User: What surface does this nanobody cover on its target, a DUF2147 domain-containing protein from Oceanospirillales?

Target: MIKHTDSVKAGLYCAFTSAVFSALMAPSSYGASGIDGLWDILDDTGTLDTTLHIYQRGDTHQFEGKAVILHRPQDQGAICSGCSGERYNQPIKGMIVLENMEKSPKRNAWYGRVLDPESGKTYSARLVSTNDNNALELCVYIATDRFCLSRQTWTRSKFTLPEG

Starting nanobody: QVQLQESGGGLVQAGDSLRLSCAASGRTSGLNSMGWFRQAPGKEREFVAASERTDLIADSVKGRFTISRNNAKNTVYLQMNSLKPEDTAVYYCVASAGSNQFRISSFENLVYWGQGTQVTVSS

In silico complex, binder last:
Amino acid sequence: MIKHTDSVKAGLYCAFTSAVFSALMAPSSYGASGIDGLWDILDDTGTLDTTLHIYQRGDTHQFEGKAVILHRPQDQGAICSGCSGERYNQPIKGMIVLENMEKSPKRNAWYGRVLDPESGKTYSARLVSTNDNNALELCVYIATDRFCLSRQTWTRSKFTLPEG
Amino acid sequence: QVQLQESGGGLVQAGDSLRLSCAASGRTSGLNSMGWFRQAPGKEREFVAASERTDLIADSVKGRFTISRNNAKNTVYLQMNSLKPEDTAVYYCVASAGSNQFRISSFENLVYWGQGTQVTVSS
């Protein structure tokens, strides 16, 4: 009787498992990985400033971003003296500067928080994947993403994760 | 640094019009956008209007408020018509650096705020 129930459950799960696997593996999960990877930030002269590593936080639906490479010589050894908590006086290299990024259910966009390591202040952020997932469009905002206080385009990096 | 100075606030009656001005001074060459937020007593600061590539107006004031900008003077204006008591607030000018100044390793001066100007609308 229990084995019959398991067999019927397994059979139903095979049919529902295909549908459930399709739903569980739906584009939303794949779309959530659309911002992960290494991303280059250029300064206003077109020179490399920073490379971010965006990754999914464990088994959550949230993404984080670390400043894994600071390209400018004057930035080596920079710390966040304005940060609070665990980031207080910590090196900016390796710091999580993008937090709680979650995929919108209705848009190809991710929403969360971005840290200004110079001041320790955070802002709202929207990322949109563009250029066949080779670029991210950043909007920094306070009240509404209809008004971006800052806009940038980040490009998928050719660098690899540094050893360590 | 950029300093923002609001002017044009005051006490008016419902139905009146008022024009706010905000002049930017200092290192203004990198500014991309200018706009207005307001904060009523006991409420969070809320978006009113902004001028960038296109003008953006909050739904709560659409049709009554308009925004304009004089780029040569680095000045933004908020024309407020048909004022209501619920428009009573401190109005803050805001200015943002363009995308060219947003860098992870140097975020300072991303957004600048004015000191605010009081608008009071009596019935």

Expert: Mostly strands and loops. The binder's framework and all three CDRs gather around target Phe147, while CDR3 extends toward target Asp49 and Asp116. Numbering is sequential along each chain, not an antibody scheme. Every structure and binding effect here is predicted, not measured.

User: Real talk, are p.Ala50Gln, p.Ser105Gln and p.Val111Thr together bad news for binding?

Expert: Yes, predicted binding suffers. Originally, Ala50 meets target Phe147, Ser105 hydrogen-bonds to target Asp75, and Val111 touches target Leu149. The variant cannot be placed reliably, so the cause is unclear. The starting design remains the parent sequence.

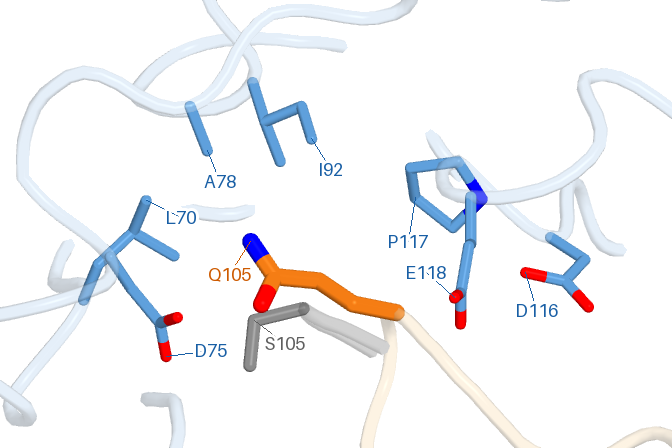
The p.Ser105Gln swap near target Asp75 and Glu118, with the old side chain gray, the new one orange and target residues blue. The close-ups each come from a single predicted structure, whose polar contacts are dashed; the description keeps to bonds found in a majority of the models.

User: Should p.Leu56Glu in CDR2 be considered a downgrade?

Expert: No, a predicted upgrade, and it becomes the parent sequence. Leucine lies against target Phe147, whereas glutamate forms a salt bridge with target Arg146. Binder Phe47, Ile57 and Asp59 also engage that arginine, suggesting that acidic surroundings suit it.

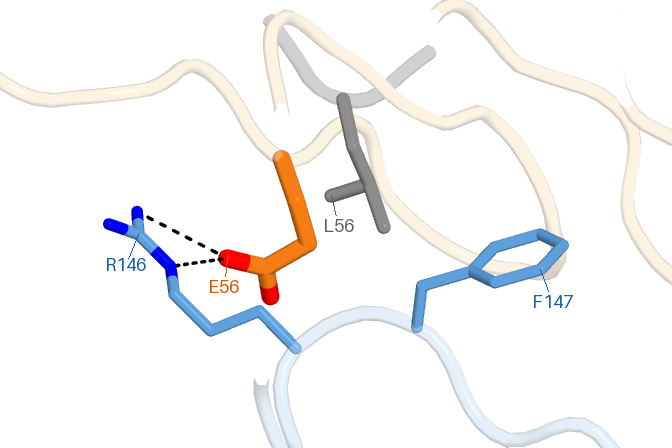
The p.Leu56Glu swap with target Arg146 and Phe147.

User: Is p.Gly98Ser in CDR3 beneficial for engaging the target?

Expert: No, it is predicted to be inconsequential. Either residue only grazes target Arg151. Binder Asn100 gains a backbone hydrogen bond to target Asp44, but glycine stays.

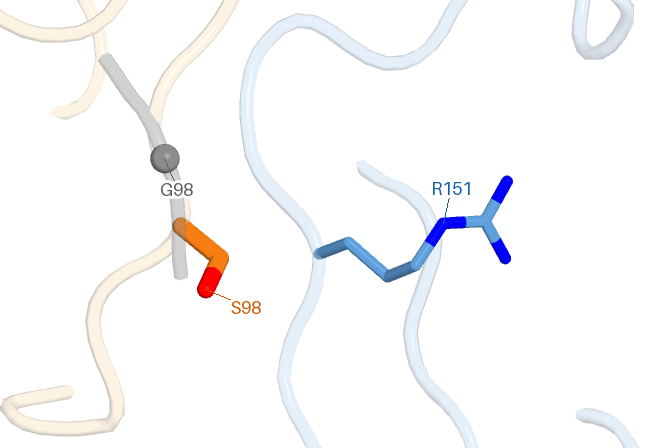
The p.Gly98Ser swap with target Arg151.

User: With p.Glu52Asp, p.Asn100Thr and p.Phe107Ile, is binding tightened or loosened?

Expert: Seemingly neither, as modelled, so none is kept. Both acids at 52 pair with target Arg151, and position 100 remains peripheral. Isoleucine retains phenylalanine's contact with target Val140, exchanging Asp116 for Tyr123 and Leu149.

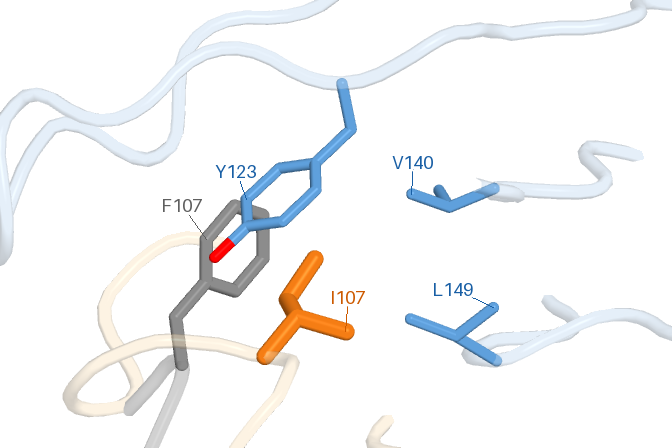
The p.Phe107Ile swap with target Tyr123, Val140 and Leu149, the old binder laid onto the new pose.

User: Is p.Ser96Ala in CDR3 bad news?

Expert: No, the prediction is neutral, and serine stays. Alanine still touches target Phe147 and Leu149 but loses the hydrogen bond to the Cys148 backbone. That bond may be dispensable, or offset by binder Arg103 reaching target Leu70 and Ile92.

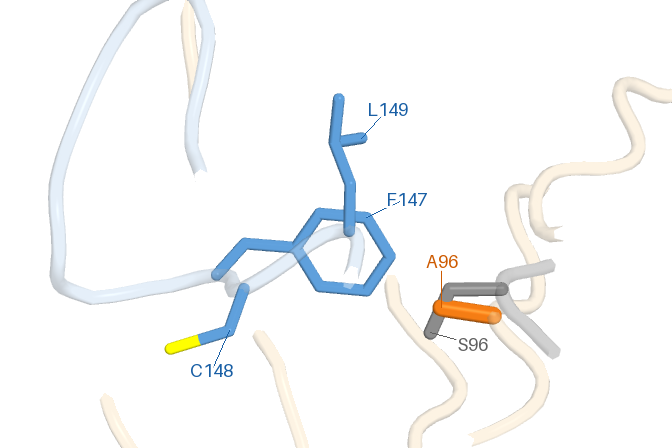
The p.Ser96Ala swap with target Phe147, Cys148 and Leu149.

User: Are p.Glu52Asp, p.Gln101Gly and p.Ser106Pro together a downgrade?

Expert: No, a computed upgrade, and all three carry forward. Asp52 preserves the salt bridge to target Arg151. Position 101 trades contact with target Asp43 for a backbone hydrogen bond to Gln152. Proline rests against target Glu118 and Ser119, where serine only brushes Glu118. Binder Arg53 also pairs with target Glu137. Glycine's freedom and proline's rigidity may shape CDR3, but no swap is isolated.

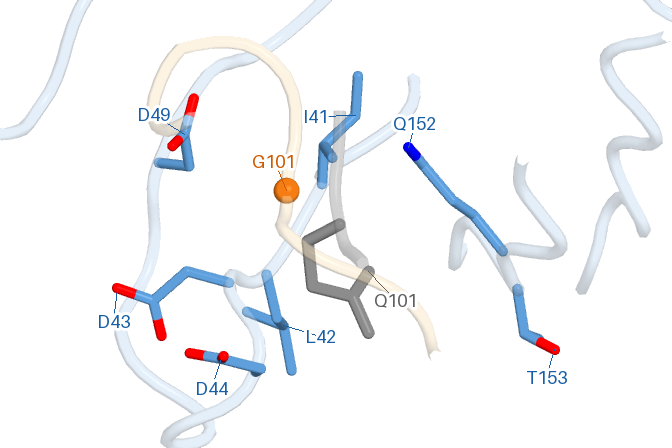
The p.Gln101Gly swap with target Leu42, Asp43 and Gln152.

User: Can p.Phe102His in CDR3 be regarded as beneficial?

Expert: No, it is predicted to be detrimental and is dropped. Phenylalanine nestles among target Ile41, Val97, Pro117 and Trp154. With histidine the pose shifts, leaving it only skimming target Arg72. A polar ring probably suits that hydrophobic pocket poorly.

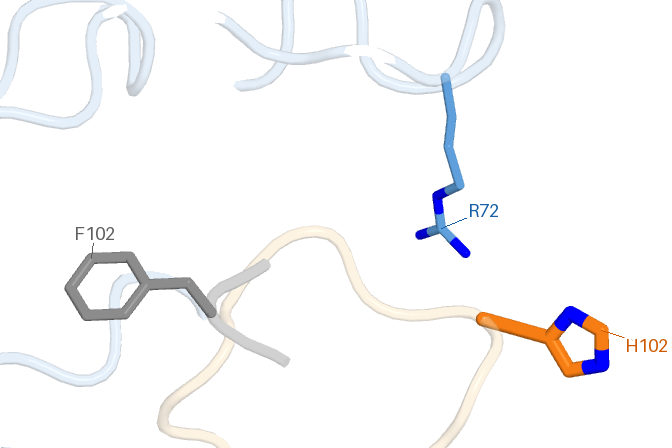
The p.Phe102His swap with target Arg72, the old binder laid onto the new pose.

User: Does p.Asp59Glu in CDR2 tighten or loosen binding?

Expert: Neither, by the prediction, so aspartate stays. The longer acid loses the salt bridge to target Arg146, while CDR3 gains some contacts and loses others. That bridge alone appears dispensable.

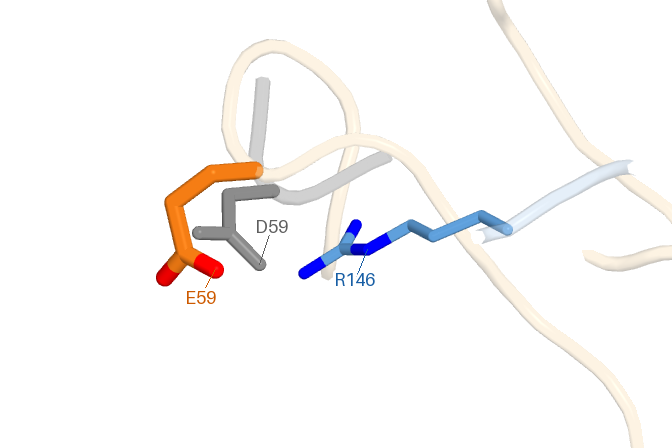
The p.Asp59Glu swap with target Arg146.

User: Real talk, does p.Phe107Tyr in CDR3 hurt?

Expert: No, predicted binding rises, and tyrosine joins the parent sequence. Phenylalanine touches target Asp116, Tyr123, Val140 and Ser150, yet tyrosine holds no lasting contact in this model, so local contacts don't explain the gain. New hydrogen bonds from binder Ser33, Arg53 and Gly98 to target Cys148, Thr153 and Leu149, respectively, may contribute.

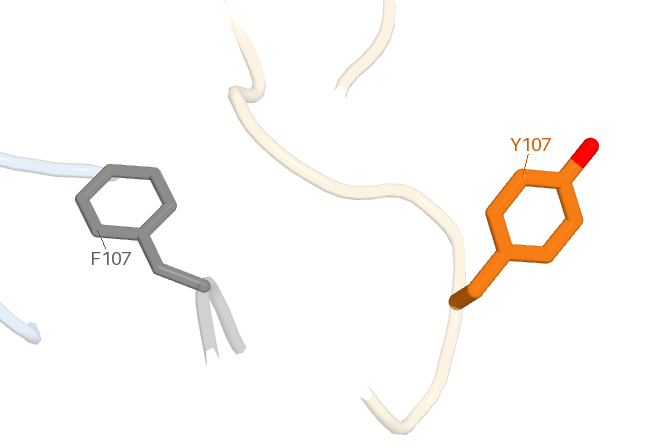
The p.Phe107Tyr swap, the old binder laid onto the new pose, with no target residue close enough to draw.

User: Is p.Ile104Gly in CDR3 a step down from the parent sequence?

Expert: No, a predicted step up, and it is kept. Isoleucine's contacts with target Val114, Asp116 and Val140 give way to a backbone hydrogen bond to Glu118. Binder Phe102 gains target Ile41, and binder Arg103 bonds to target Asp49 and Arg72, though some hydrogen bonds elsewhere vanish. Glycine may let the loop settle differently.

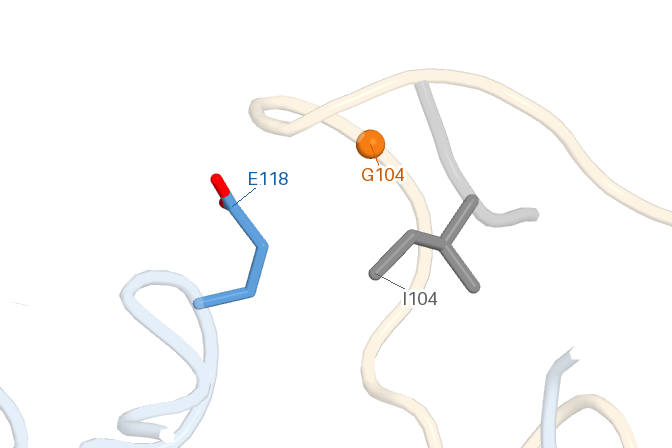
The p.Ile104Gly swap with target Glu118, the old binder laid onto the new pose.

User: Does p.Arg103Tyr, next door, benefit engagement?

Expert: No, it is detrimental in the model, so arginine stays. Arginine forms salt bridges with target Asp75 and Glu118. Tyrosine touches both but cannot pair with their charges, which likely explains the loss.

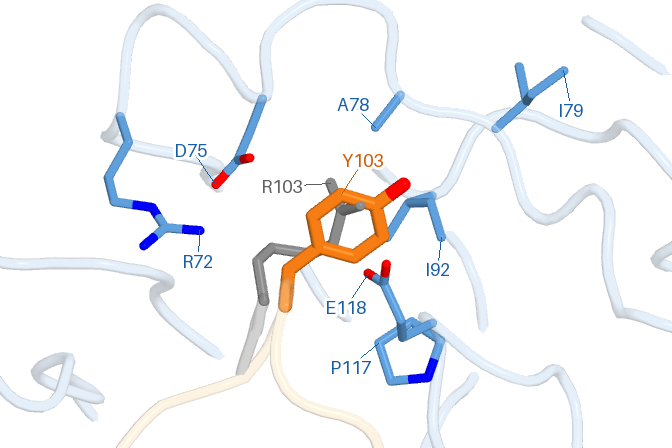
The p.Arg103Tyr swap with target Arg72, Asp75 and Glu118.

User: With p.Asn100Gln in CDR3, is binding tighter or looser?

Expert: Tighter, by the look of the prediction, and it carries forward. Glutamine retains asparagine's contacts with target Asp43 and Asp44, adding Gln152 and hydrogen bonds to the backbone of Arg151 and Thr153. One extra methylene plausibly brings the amide within reach.

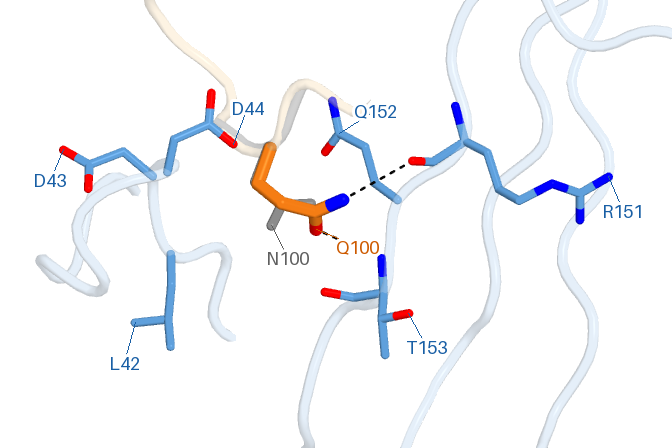
The p.Asn100Gln swap with target Asp44, Arg151, Gln152 and Thr153.

User: Are p.Asp59Gln, p.Val94Met and p.Pro106Lys together bad news?

Expert: Yes, predicted binding suffers badly, and all are dropped. Gln59 loses the salt bridge to target Arg146, Met94 still meets target Phe147, and Lys106 touches target Ser119 as well as Glu118. Lost charge, extra bulk or a looser loop could matter, but the blame cannot be assigned.

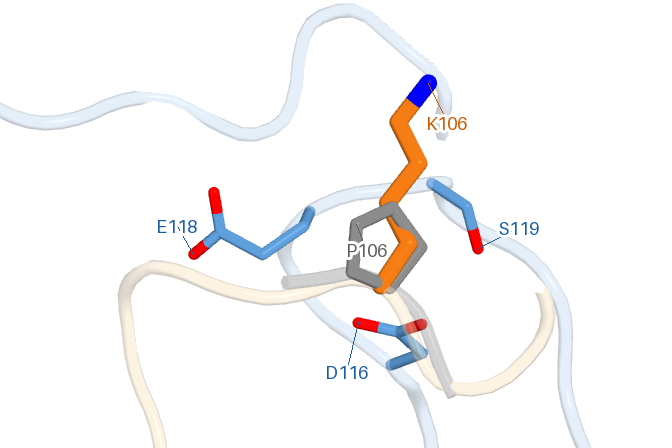
The p.Pro106Lys swap with target Asp116, Glu118 and Ser119.

User: Should p.Asn32Arg in CDR1 count as a downgrade?

Expert: No, essentially a lateral move as computed, and asparagine stays. Arginine makes fuller contact with target Arg151 but brings like charges together, so the effects may cancel.

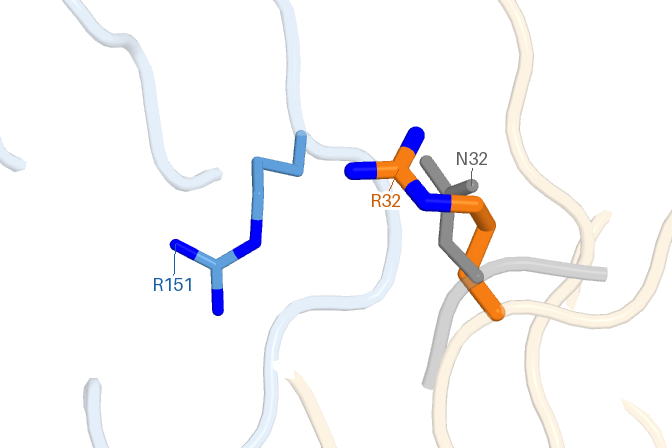
The p.Asn32Arg swap with target Arg151.

User: Is p.Ile57Tyr in CDR2 beneficial?

Expert: No, its predicted effect is negligible, and it isn't kept. Both residues hydrogen-bond to target Arg146 through their own backbone, so the side chain probably matters little.

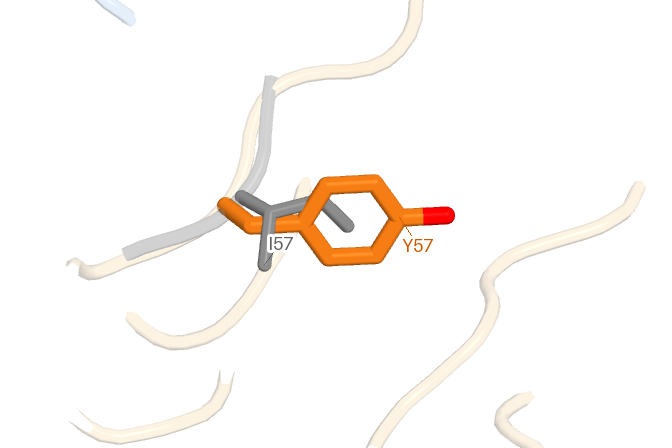
The p.Ile57Tyr swap, with no target residue close enough to draw.

User: Does p.Gln100His tighten or loosen binding?

Expert: It loosens modelled binding, so glutamine stays. Histidine holds target Asp44 but loses Asp43, Gln152 and the hydrogen bonds to Arg151 and Thr153. A rigid ring apparently cannot mimic the long, flexible amide.

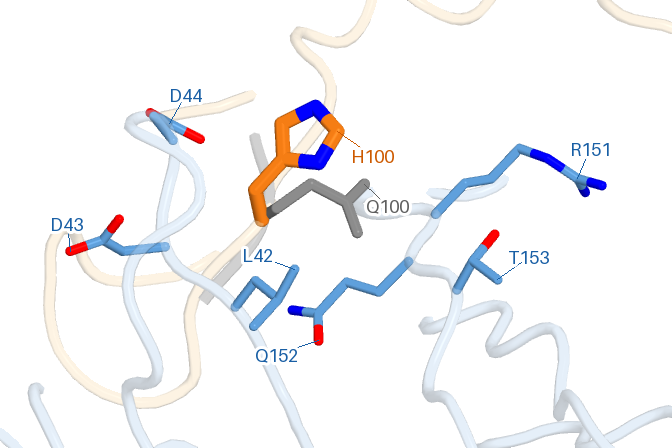
The p.Gln100His swap with target Asp44, Arg151 and Thr153.

User: Real talk, is p.Phe102Gly bad news?

Expert: Yes, predicted binding falls sharply, and the swap is discarded. Glycine gives up the ring's close contacts with target Ile41, Thr50, Ala67, Ile92, Val97 and Pro117. Binder Ser99 and Gln100 lose contacts too, suggesting that the ring anchors the loop.

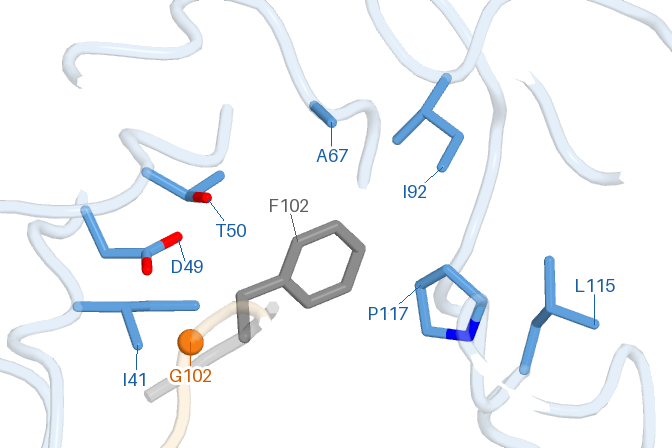
The p.Phe102Gly swap with target Ile41, Thr50, Ile92 and Pro117.

User: Do p.Ser99Thr, p.Phe102Trp and p.Gly104Ala together amount to a downgrade?

Expert: Yes, a predicted downgrade, so the parent sequence stands. Thr99 loses the hydrogen bond to target Asp44, and Ala104 the one to target Glu118. Trp102 occupies the pocket but misses target Ala67 and Ile92. All three add bulk, though none is tested alone.

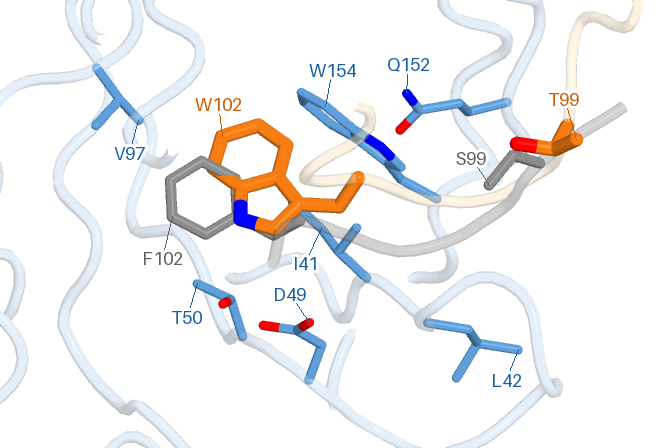
The p.Phe102Trp and p.Ser99Thr swaps with target Ile41, Thr50, Val97 and Gln152.

User: Which design is best overall, and what does this target want?

Expert: The best carries p.Glu52Asp, p.Leu56Glu, p.Asn100Gln, p.Gln101Gly, p.Ile104Gly, p.Ser106Pro and p.Phe107Tyr. It has a confidently modelled interface and far better predicted binding than the start.

Final nanobody: QVQLQESGGGLVQAGDSLRLSCAASGRTSGLNSMGWFRQAPGKEREFVAASDRTDEIADSVKGRFTISRNNAKNTVYLQMNSLKPEDTAVYYCVASAGSQGFRGSPYENLVYWGQGTQVTVSS

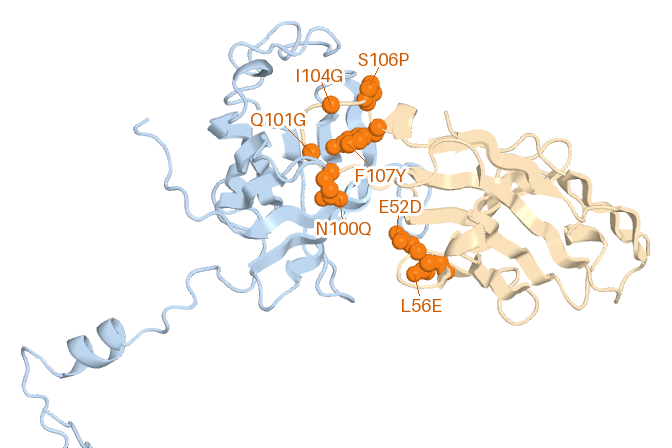
The final complex, target pale blue and binder pale orange, with side chains that differ from the start as orange spheres.

The predictions favor a CDR3 with phenylalanine at 102 for the hydrophobic pocket, arginine at 103 for target Asp75 and Glu118, glutamine at 100 to reach the target's backbone, and glycine at 104. Tyr107 helps and, in the final model, lies against target Tyr123 and Val140. Gly101 and Pro106 have support only as part of a group.

Elsewhere, they favor glutamate at 56 beside target Arg146, and the best design retains an acid at 52 for target Arg151, with binder Phe37, Phe47 and Val94 around target Phe147. Positions 32, 57, 96 and 98 tolerate the swaps tried. The predictions argue against histidine at 100, uncharged tyrosine at 103 and, above all, a polar ring or an empty pocket at 102.